Substitutions in an antibody Fv against DnaJ homolog subfamily B member 9

The target was DnaJ homolog subfamily B member 9, from Euteleosteomorpha: MGKDYYNVLGIQKGATEDEIKKAYRKQALRYHPDKNKSPKAEDKFKEIAEAYDVLSDPKKKDVYDRFGEEGTCSVDQTQHVVIKSDE

The starting Fv, with heavy (HC) and light (LC) chains each numbered sequentially: VH: QVQLQQSGPGLVKPSQTLSLTCGISGDSVSADDSAWNWLRQSPSRGLEWLGRTYYEDEWHNDYAVSMKSRITINPDTSRNQFSLQLNSVTPEDTAVYYCARAKYYWGSIIGLGFDVWGRGTLVTVSS VL: QSVLTQPPSASGTPGQRVTISCSGSSSNVGSSFVNWYQQVPGKPPKLLIYYDRRRPSGVSDRFSGSKSGTSASLAISGLQSEDEADYYCEAYDYSTRELVFGGGTKLTVL

Co-folded model of the target and the binder:
């Protein structure tokens, strides 16, 4: 099962580019390694960065919205789905 | 397509200031999704990140701990470039110096990768 | 001495699969993303892999990245003569607050 990047950022599918950027900044500030020293913050920051890498790029976002991170396509041998950056 | 053009002298005497410039085409030095980095490479120390400059509401700089006392990286929006000044150089500063762009996400201290590089400038520090 | 440890060399024959390791610590490889670069002699490094396993546009799917604990790996499948180059790993280190590199691996295609 792939991650729900919109859920990771705390927003809904259909969010505008500006809403995605603002959501990212809010989450990044909350879990910034300099301000939040817990081990969970590091893992959260990585999740947030991974989500934003996809949702902030129009081409990557379009592929994700159509096909998911393969996790929205289901699949068990595929619980570790990779999105190519040029798709 | 983003391209980086490096300029600056290849020979610097010990104790002087190393000064390099990196011109940007295809992007703006003030773009809110890019950070502008200096790196260097030598046989003895390999690849090293020196620091970066980027714009987000205001200008920010991050420098490697070992360099903080000697390094300055400045943007120049009117010329669309950014510079490196490294003070008090020694022969151990001899290296190929690179400027590089990384995609920048707000608060991004995690390495996003340097996806555009200048061609490199060999700087020799010798008396 | 580089912060991240890579073997100084690796080799393979055309068509084979080669892996290059990158060993770090809990403060770098274990807690942040690993990026990989290819450097052909006389040229600047080229980004191959970022965020542990993502490929930038234009990078062949013969290159793949993976990570387990404090160790990362770059795999090159279908080895070709043009893959002969130096390969570097890179990560952010939370303890020093710097981007750190491996010492590089020279890959020879036999």
């Amino acid at each position: 099962m792939g991650k729900d990047y919109y859920n990771v950022l705390g927003i809904q599918k259909g969010a505008t580019e500006d809403e995605i950027k603002k959501a990212y900044r809010k989450q990044a500030l909350r879990y910034h390694p300099d301000k939040n020293k817990s081990p969970k913050a590091e893992d959260k920051f990585k999740e947030i960065a991974e989500a934003y890498d996809v949702l902030s790029d129009p081409k990557k976002k379009d592929v994700y919205d159509r096909f998911g991170e393969e996790g929205t396509c289901s699949v068990d041998q595929t619980q570790h789905v990779v999105i190519k950056s040029d798709e | 397509q983003v391209q980086l053009q490096q300029s600056g002298p290849g020979l610097v005497k010990p104790s002087q200031t190393l000064s390099l410039t990196c011109g940007i085409s295809g992007d703006s030095v003030s773009a809110d999704d890019s950070a502008w980095n200096w790196l260097r490479q030598s046989p003895s120390r390999g690849l090293e990140w020196l620091g970066r400059t980027y714009y987000e509401d205001e200008w920010h700089n991050d420098y490697a701990v070992s360099m903080k006392s000697r390094i300055t990286i400045n943007p120049d929006t009117s010329r669309n470039q950014f510079s490196l000044q490294l003070n008090s150089v020694t022969p151990e500063d001899t290296a190929v110096y690179y400027c590089a762009r990384a995609k920048y996400y707000w608060g991004s201290i995690i390495g996003l990768g340097f996806d555009v590089w200048g061609r490199g400038t060999l700087v020799t520090v010798s008396s | 001495q580089s912060v991240l440890t890579q073997p100084p060399s690796a080799s393979g024959t055309p068509g084979q699969r080669v892996t290059i390791s990158c060993s770090g610590s809990s403060s770098n490889v274990g807690s942040s993303f690993v990026n990989w670069y290819q450097q052909v002699p006389g040229k600047p490094p080229k980004l191959l892999i970022y965020y542990d396993r993502r490929r930038p546009s234009g990078v062949s799917d013969r290159f793949s990245g993976s990570k387990s604990g404090t160790s990362a790996s770059l795999a090159i499948s279908g080895l070709q003569s043009e893959d002969e180059a130096d390969y570097y790993c890179e990560a952010y280190d939370y303890s020093t607050r710097e981007l750190v590199f491996g010492g590089g691996t020279k890959l020879t295609v036999l």

All structures and outcomes here came from computational prediction rather than measurement, and real binding may differ.

In the first trial, HC Gly107 to Leu in CDR-H3 and LC Arg55 to Tyr in CDR-L2 rendered the binder more potent in prediction. Gly107 had made a backbone hydrogen bond to target His32, whereas leucine, in a shifted pose, packed against target Ala28, Leu29 and His32. Tyr55 only grazed target His80, where arginine had found no steady partner. Covering a nonpolar patch seemed the likelier benefit, though the substitutions were not separated. This design became the reference, the best so far and the base for further trials.

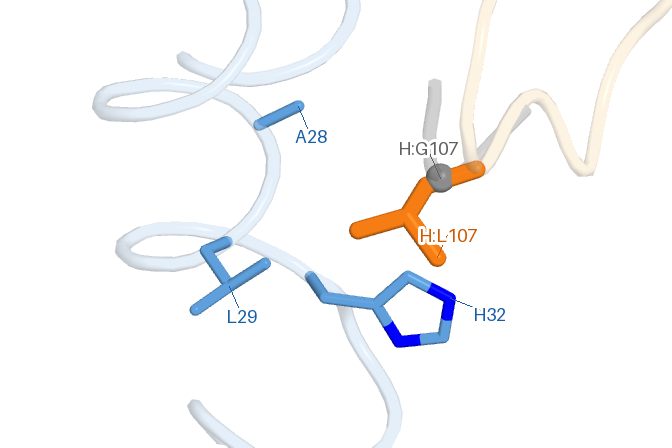
HC Gly107 to Leu beside target Ala28, Leu29 and His32, with the old side chain gray, the new one orange and target residues blue. Here and below, any dashes link polar atoms that lie close in one sampled model; the text goes by what most predictions agree on, which may be fewer bonds.

Next to the reference, the LC Tyr94 to Leu variant was predicted to bind worse. This CDR-L3 tyrosine had rested on target Pro33, and leucine reached both Pro33 and target Glu42, so lost contacts did not explain the result. Perhaps a flat ring suited the proline better. Tyr94 stayed.

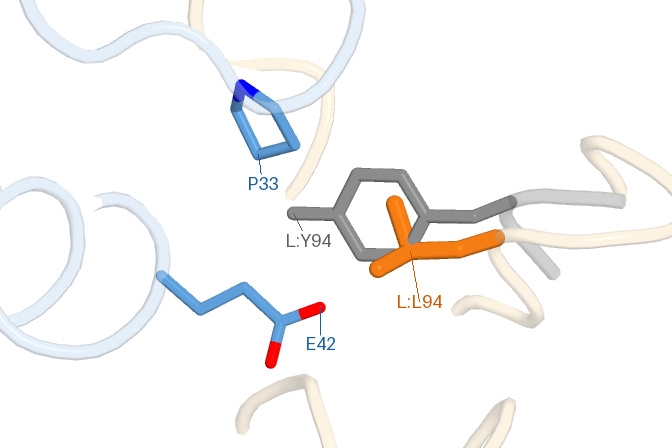
LC Tyr94 to Leu beside target Pro33 and Glu42.

Predicted binding after LC Ser31 to Arg and LC Tyr51 to His was sharply reduced. Arg31 in CDR-L1 formed a salt bridge with target Glu42, which serine had hardly reached. In CDR-L2, however, Tyr51 had lain across target Ala49, Glu50 and Asp53, and the smaller histidine only brushed them. Losing that cover on the helix may have outweighed an exposed charge pair. Neither was kept.

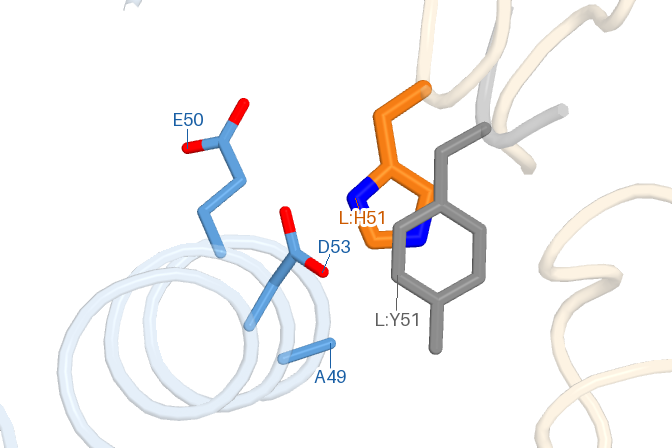
LC Tyr51 to His beside target Ala49, Glu50 and Asp53.

HC Ile109 to Leu with LC Arg97 to Pro rendered the binder less potent in the model. Leu109 in CDR-H3 packed on target Pro33, where isoleucine had only skimmed target His32 and Phe45. Pro97 gave up the arginine's salt bridge to target Asp34, and LC Tyr94 lost its hold on Pro33. I suspected the proline, which removed a charge and could have reshaped CDR-L3. Both were dropped.

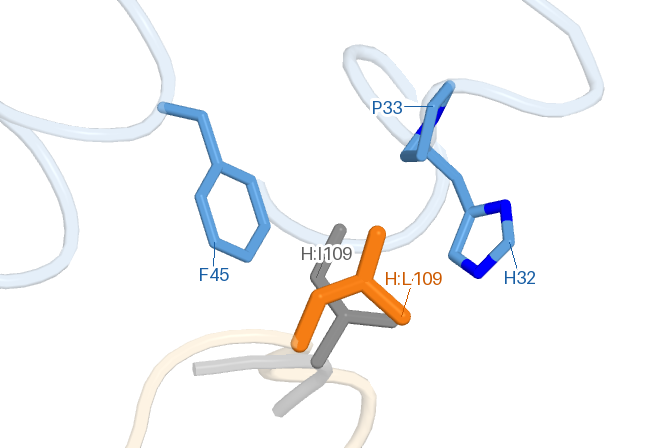
HC Ile109 to Leu beside target His32, Pro33 and Phe45.

Against the reference, the LC Tyr50 to Ile variant was expected to bind far worse. This framework tyrosine had packed on target Asp53 and hydrogen bonded to both Asp53 and target Lys60. Isoleucine has neither the reach nor the hydroxyl, and the variant could not be placed on the target with confidence. Tyr50 looked like an anchor and was retained.

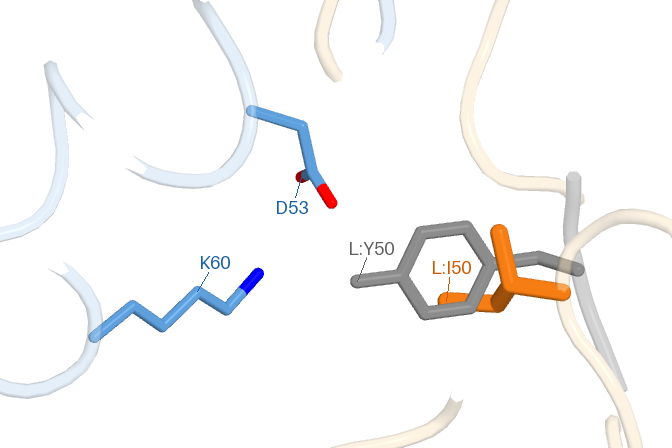
LC Tyr50 to Ile, laid onto the earlier design's pose, beside target Asp53 and Lys60.

Modelled binding after LC Tyr50 to His and LC Tyr55 to Trp was greatly reduced. Histidine made only faint contact with target Asp53 and Lys60, while Trp55 settled on target Ser74 as the pose moved. LC Tyr51 gained a hydrogen bond to Asp53 but left target Ala49. LC Arg54 traded its backbone hydrogen bond with target Glu50 for a salt bridge, and LC Phe33 came off Glu50. The pair was discarded, and it suggested that a shorter polar ring could not stand in for Tyr50 either.

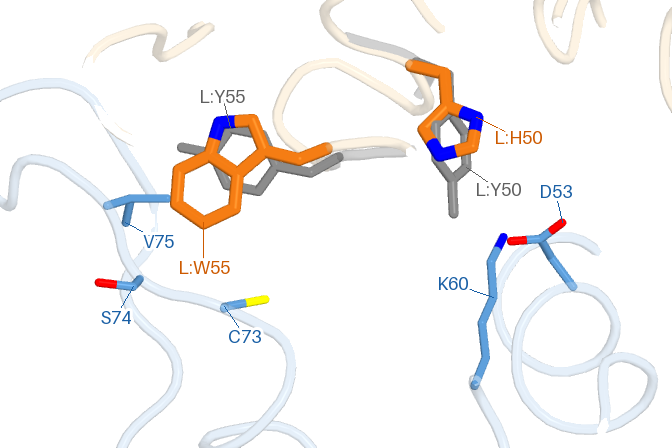
LC Tyr50 to His and LC Tyr55 to Trp, with the old binder laid onto the new pose, beside target Asp53, Lys60, Cys73, Ser74 and Val75.

HC Trp106 to Phe with LC Arg53 to Asn left the binder much less potent by prediction. Phe106 in CDR-H3 kept the backbone hydrogen bond to target Tyr24 and the packing on target Arg25 and Leu29, adding packing on Tyr24 and Ala28. Position 53 in CDR-L2 went from grazing target Glu50 to grazing target Gln77 and His80. Nearby, LC Tyr50 let go of target Asp53, and LC Arg54 again swapped its backbone bond to Glu50 for a salt bridge. The losses clustered around Asn53, making it the likelier cause. The reference stood.

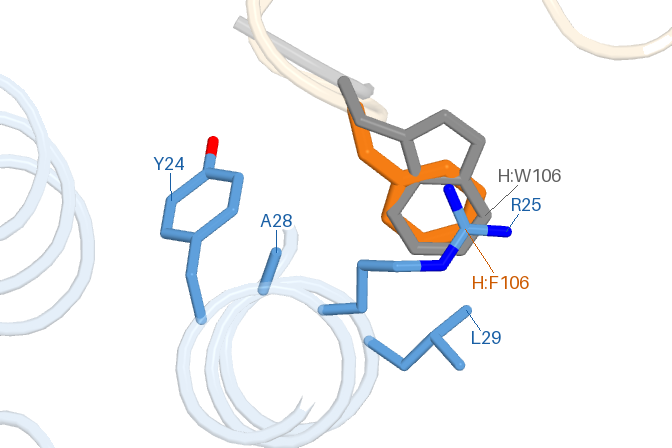
HC Trp106 to Phe beside target Tyr24, Arg25, Ala28 and Leu29.

Compared with the reference, the variant with LC Gly30 to Glu and LC Phe33 to Leu, both in CDR-L1, was predicted to bind better. Gly30 had lacked a steady partner, and Glu30 made a backbone hydrogen bond with target Lys46. Leu33 packed on target Lys46 and Glu50 as phenylalanine had, and HC Ile110 now also leaned on Lys46. A closer fit around that lysine may have outweighed two new like-charge approaches, LC Asp52 to target Glu50 and LC Arg97 to target Lys37. Both substitutions entered the new reference, with the credit undivided.

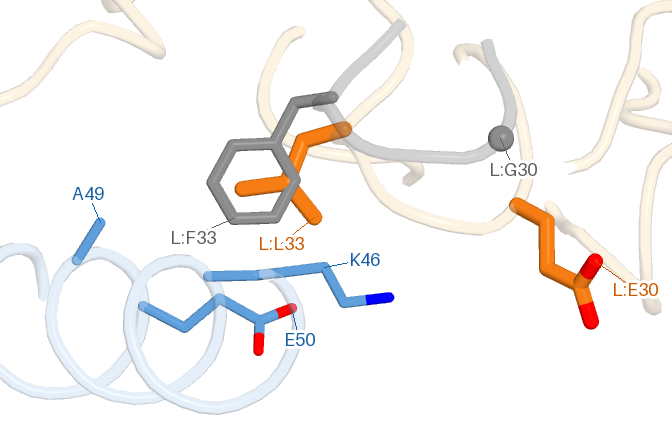
LC Gly30 to Glu and LC Phe33 to Leu beside target Lys46, Ala49 and Glu50.

Computed binding after HC Trp106 to Phe and HC Ile109 to Leu was essentially unchanged. Phe106 again kept the tryptophan's contacts and added packing on target Tyr24 and Ala28. Position 109 moved from target Pro33 and Phe45 to target His32 and Pro33. Neither was adopted, but their apparent harmlessness pointed toward LC Asn53 and LC Pro97 as the causes of the earlier losses.

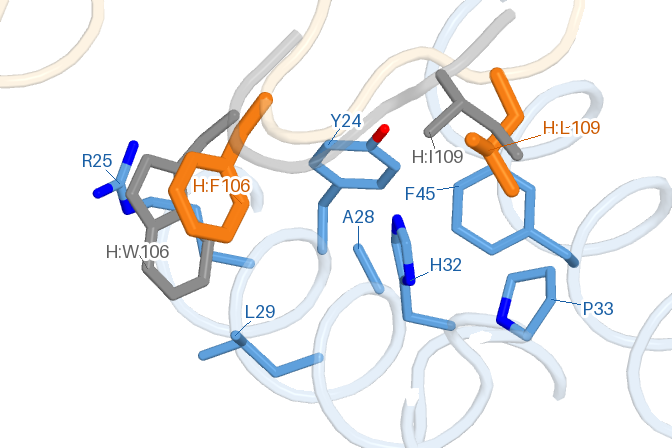
HC Trp106 to Phe and HC Ile109 to Leu beside target Tyr24, Arg25, Ala28, Leu29, His32, Pro33 and Phe45.

HC Leu107 to Asn with LC Pro56 to Leu rendered the binder far less potent in prediction. No reliable pose emerged, so the new contacts were unknown. Leu107 had covered target Ala28 and Leu29, while Pro56 in CDR-L2 had no steady contact. A polar amide would plausibly suit that greasy patch poorly, although removing the proline might also have disturbed its loop. Neither went forward.

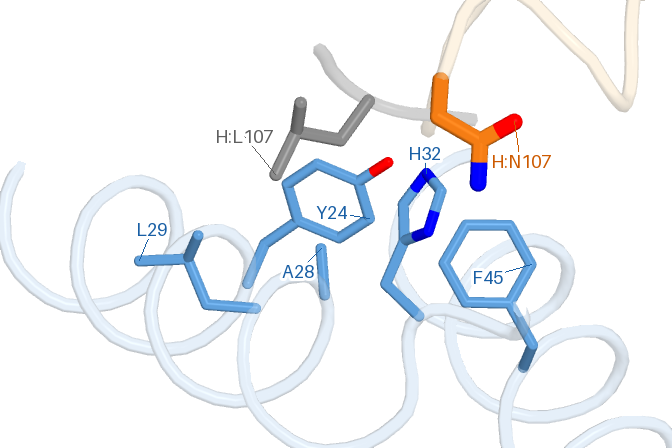
HC Leu107 to Asn, laid onto the earlier design's pose, beside target Tyr24, Ala28, Leu29, His32 and Phe45.

Next to the reference, the variant with HC Leu112 to Tyr and LC Ser31 to Thr was modelled as binding much worse. Tyr112 in CDR-H3 pressed on target Asp53, which leucine had only brushed, and Thr31 packed on target Glu42 just as serine did by then. The pose shifted, HC Asp32 gained a salt bridge with target Lys21, and LC Arg97 moved away from target Lys37. These seemingly helpful changes did not explain the drop, though tyrosine may have crowded the area around Asp53. Both were rejected.

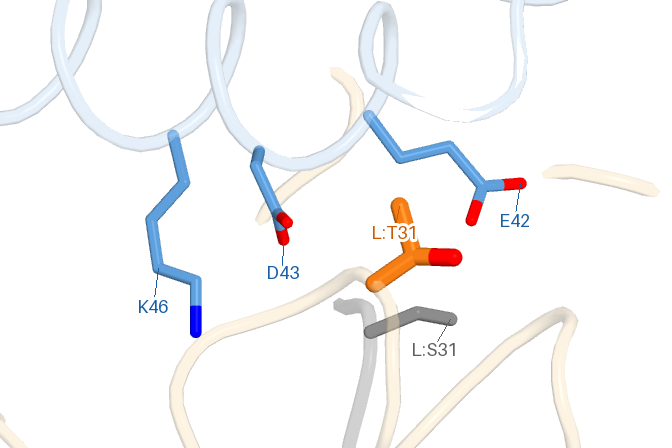
LC Ser31 to Thr beside target Glu42, Asp43 and Lys46.

Predicted binding after HC Ile109 to Pro was improved. Isoleucine had packed on target Pro33 and Phe45, and proline kept only Phe45, so added contact was not the reason. Proline restricts the backbone and may have held CDR-H3 in a shape suited to the target, which leucine at this position could not have done. This variant became the reference.

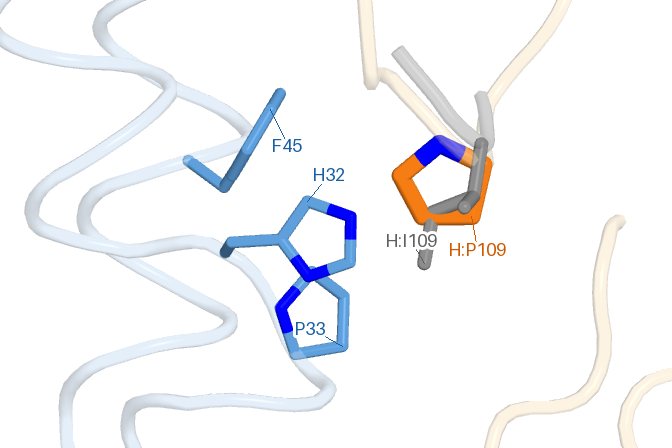
HC Ile109 to Pro beside target His32, Pro33 and Phe45.

HC Asp33 to Lys with HC Trp106 to Phe made the binder neither more nor less potent in the model. Position 33 in CDR-H1 had no steady target contact with either charge, which probably explained why the reversal was tolerated. Phe106 once more added packing on target Tyr24 and Ala28 without evident benefit. The reference was kept.

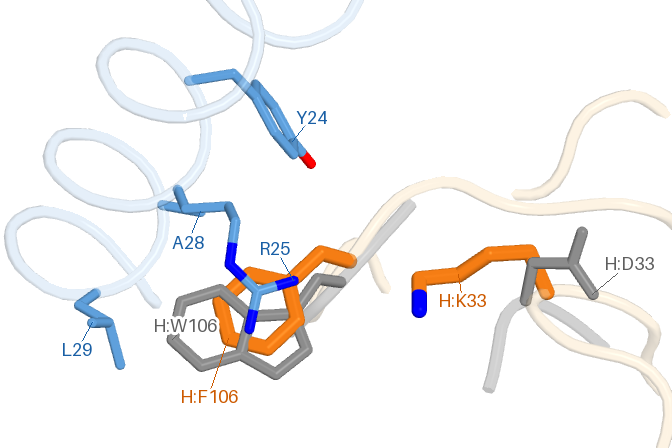
HC Trp106 to Phe and HC Asp33 to Lys, with target Tyr24, Arg25, Ala28 and Leu29.

Set against the reference, the variant with HC Trp106 to Phe and LC Tyr51 to Phe was expected to bind about equally well. Phe106 sat on target Tyr24, Arg25 and Leu29, and Phe51 preserved the tyrosine's packing on target Ala49, Glu50 and Asp53. A shift in pose brought HC Asp32 into a salt bridge with target Lys21 and LC Tyr55 onto target Ser74. Given the earlier histidine result, position 51 seemed to need a six-membered ring more than a hydroxyl. Neither substitution was taken up.

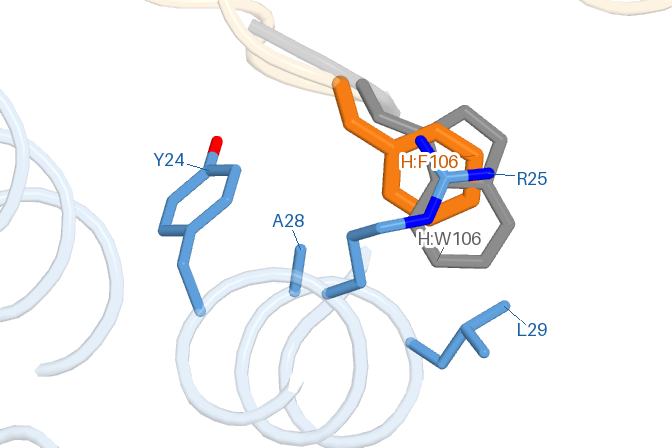
HC Trp106 to Phe beside target Tyr24, Arg25, Ala28 and Leu29.

Computed binding after HC Ala31 to Ser and HC Trp106 to Phe stayed about level. Neither residue at position 31 in CDR-H1 held a steady target contact. The pose moved, but Phe106 kept the backbone hydrogen bond to target Tyr24 and packed on target Tyr24, Arg25 and Leu29, so either ring appeared adequate. The reference remained.

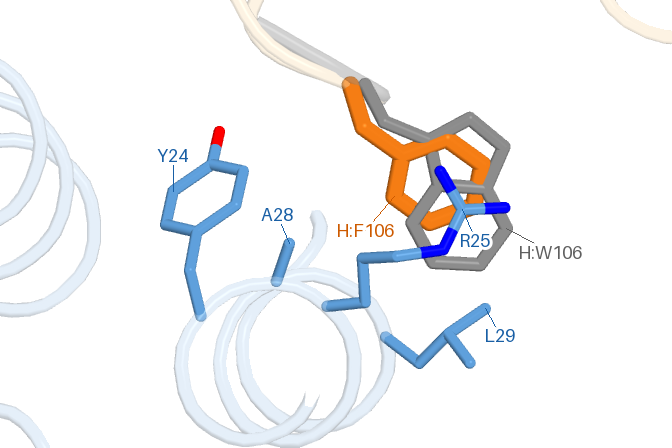
HC Trp106 to Phe with target Tyr24, Arg25, Ala28 and Leu29.

HC Trp106 to Phe with HC Leu112 to His left predicted potency about where it was. Phe106 made the same contacts as in the previous trial, and His112 hydrogen bonded to target Asp53, which leucine had scarcely met. In the shifted pose, HC Asp32 paired with target Lys21 and HC Ile110 packed on target Phe45. The new polar contacts may have merely repaid the cost of shedding water. Neither substitution was carried forward.

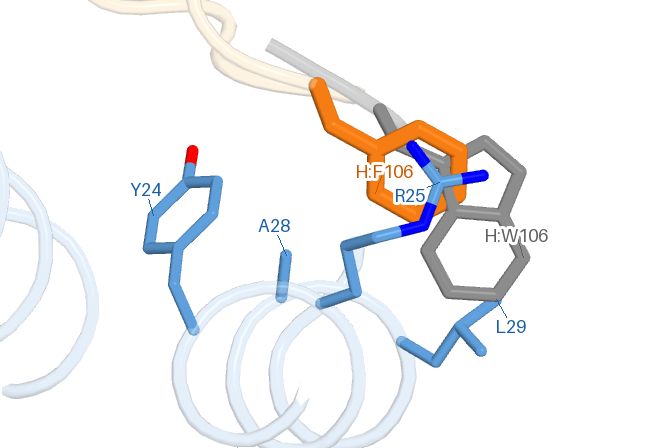
HC Trp106 to Phe near target Tyr24, Arg25, Ala28 and Leu29.

The best design overall carried HC Gly107 to Leu, HC Ile109 to Pro, LC Gly30 to Glu, LC Phe33 to Leu and LC Arg55 to Tyr. It was predicted to bind far better than the start, with a confidently modelled interface.

Its sequence was: VH: QVQLQQSGPGLVKPSQTLSLTCGISGDSVSADDSAWNWLRQSPSRGLEWLGRTYYEDEWHNDYAVSMKSRITINPDTSRNQFSLQLNSVTPEDTAVYYCARAKYYWLSPIGLGFDVWGRGTLVTVSS VL: QSVLTQPPSASGTPGQRVTISCSGSSSNVESSLVNWYQQVPGKPPKLLIYYDRRYPSGVSDRFSGSKSGTSASLAISGLQSEDEADYYCEAYDYSTRELVFGGGTKLTVL

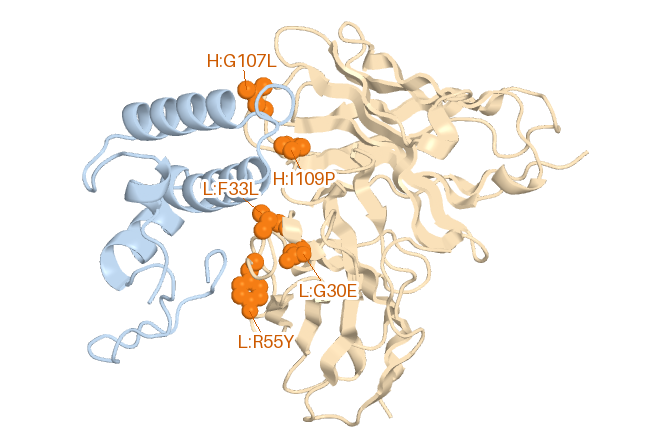
The whole final complex, with the target pale blue, the binder pale orange and side chains that differ from the start as orange spheres.

On the heavy chain, the predictions favored a largely nonpolar CDR-H3 against the target's helices. That meant an aromatic at HC 106 by target Arg25 and Leu29, leucine at HC 107 over target Ala28 and Leu29, and proline at HC 109 against target Phe45, the only gain traced to a single substitution.

Around target Asp53, they favored LC Tyr50 bonding to Asp53 and Lys60, with tyrosine or phenylalanine at LC 51. HC Tyr105 and LC Arg54 also engaged Asp53 but were never varied. LC Glu30 and Leu33 were favored as a pair at target Lys46, while LC Tyr94 and Arg97 suited the target loop at Pro33 and Asp34.

The predictions argued against replacing LC Tyr50 or Tyr94 with the smaller residues tried. On the weaker evidence of paired substitutions, they also disfavored histidine at LC 51, asparagine at HC 107 or LC 53, proline at LC 97 and tyrosine at HC 112. Extra salt bridges and hydrogen bonds did not reliably help, and mattered less than preserving the nonpolar packing and the network around target Asp53.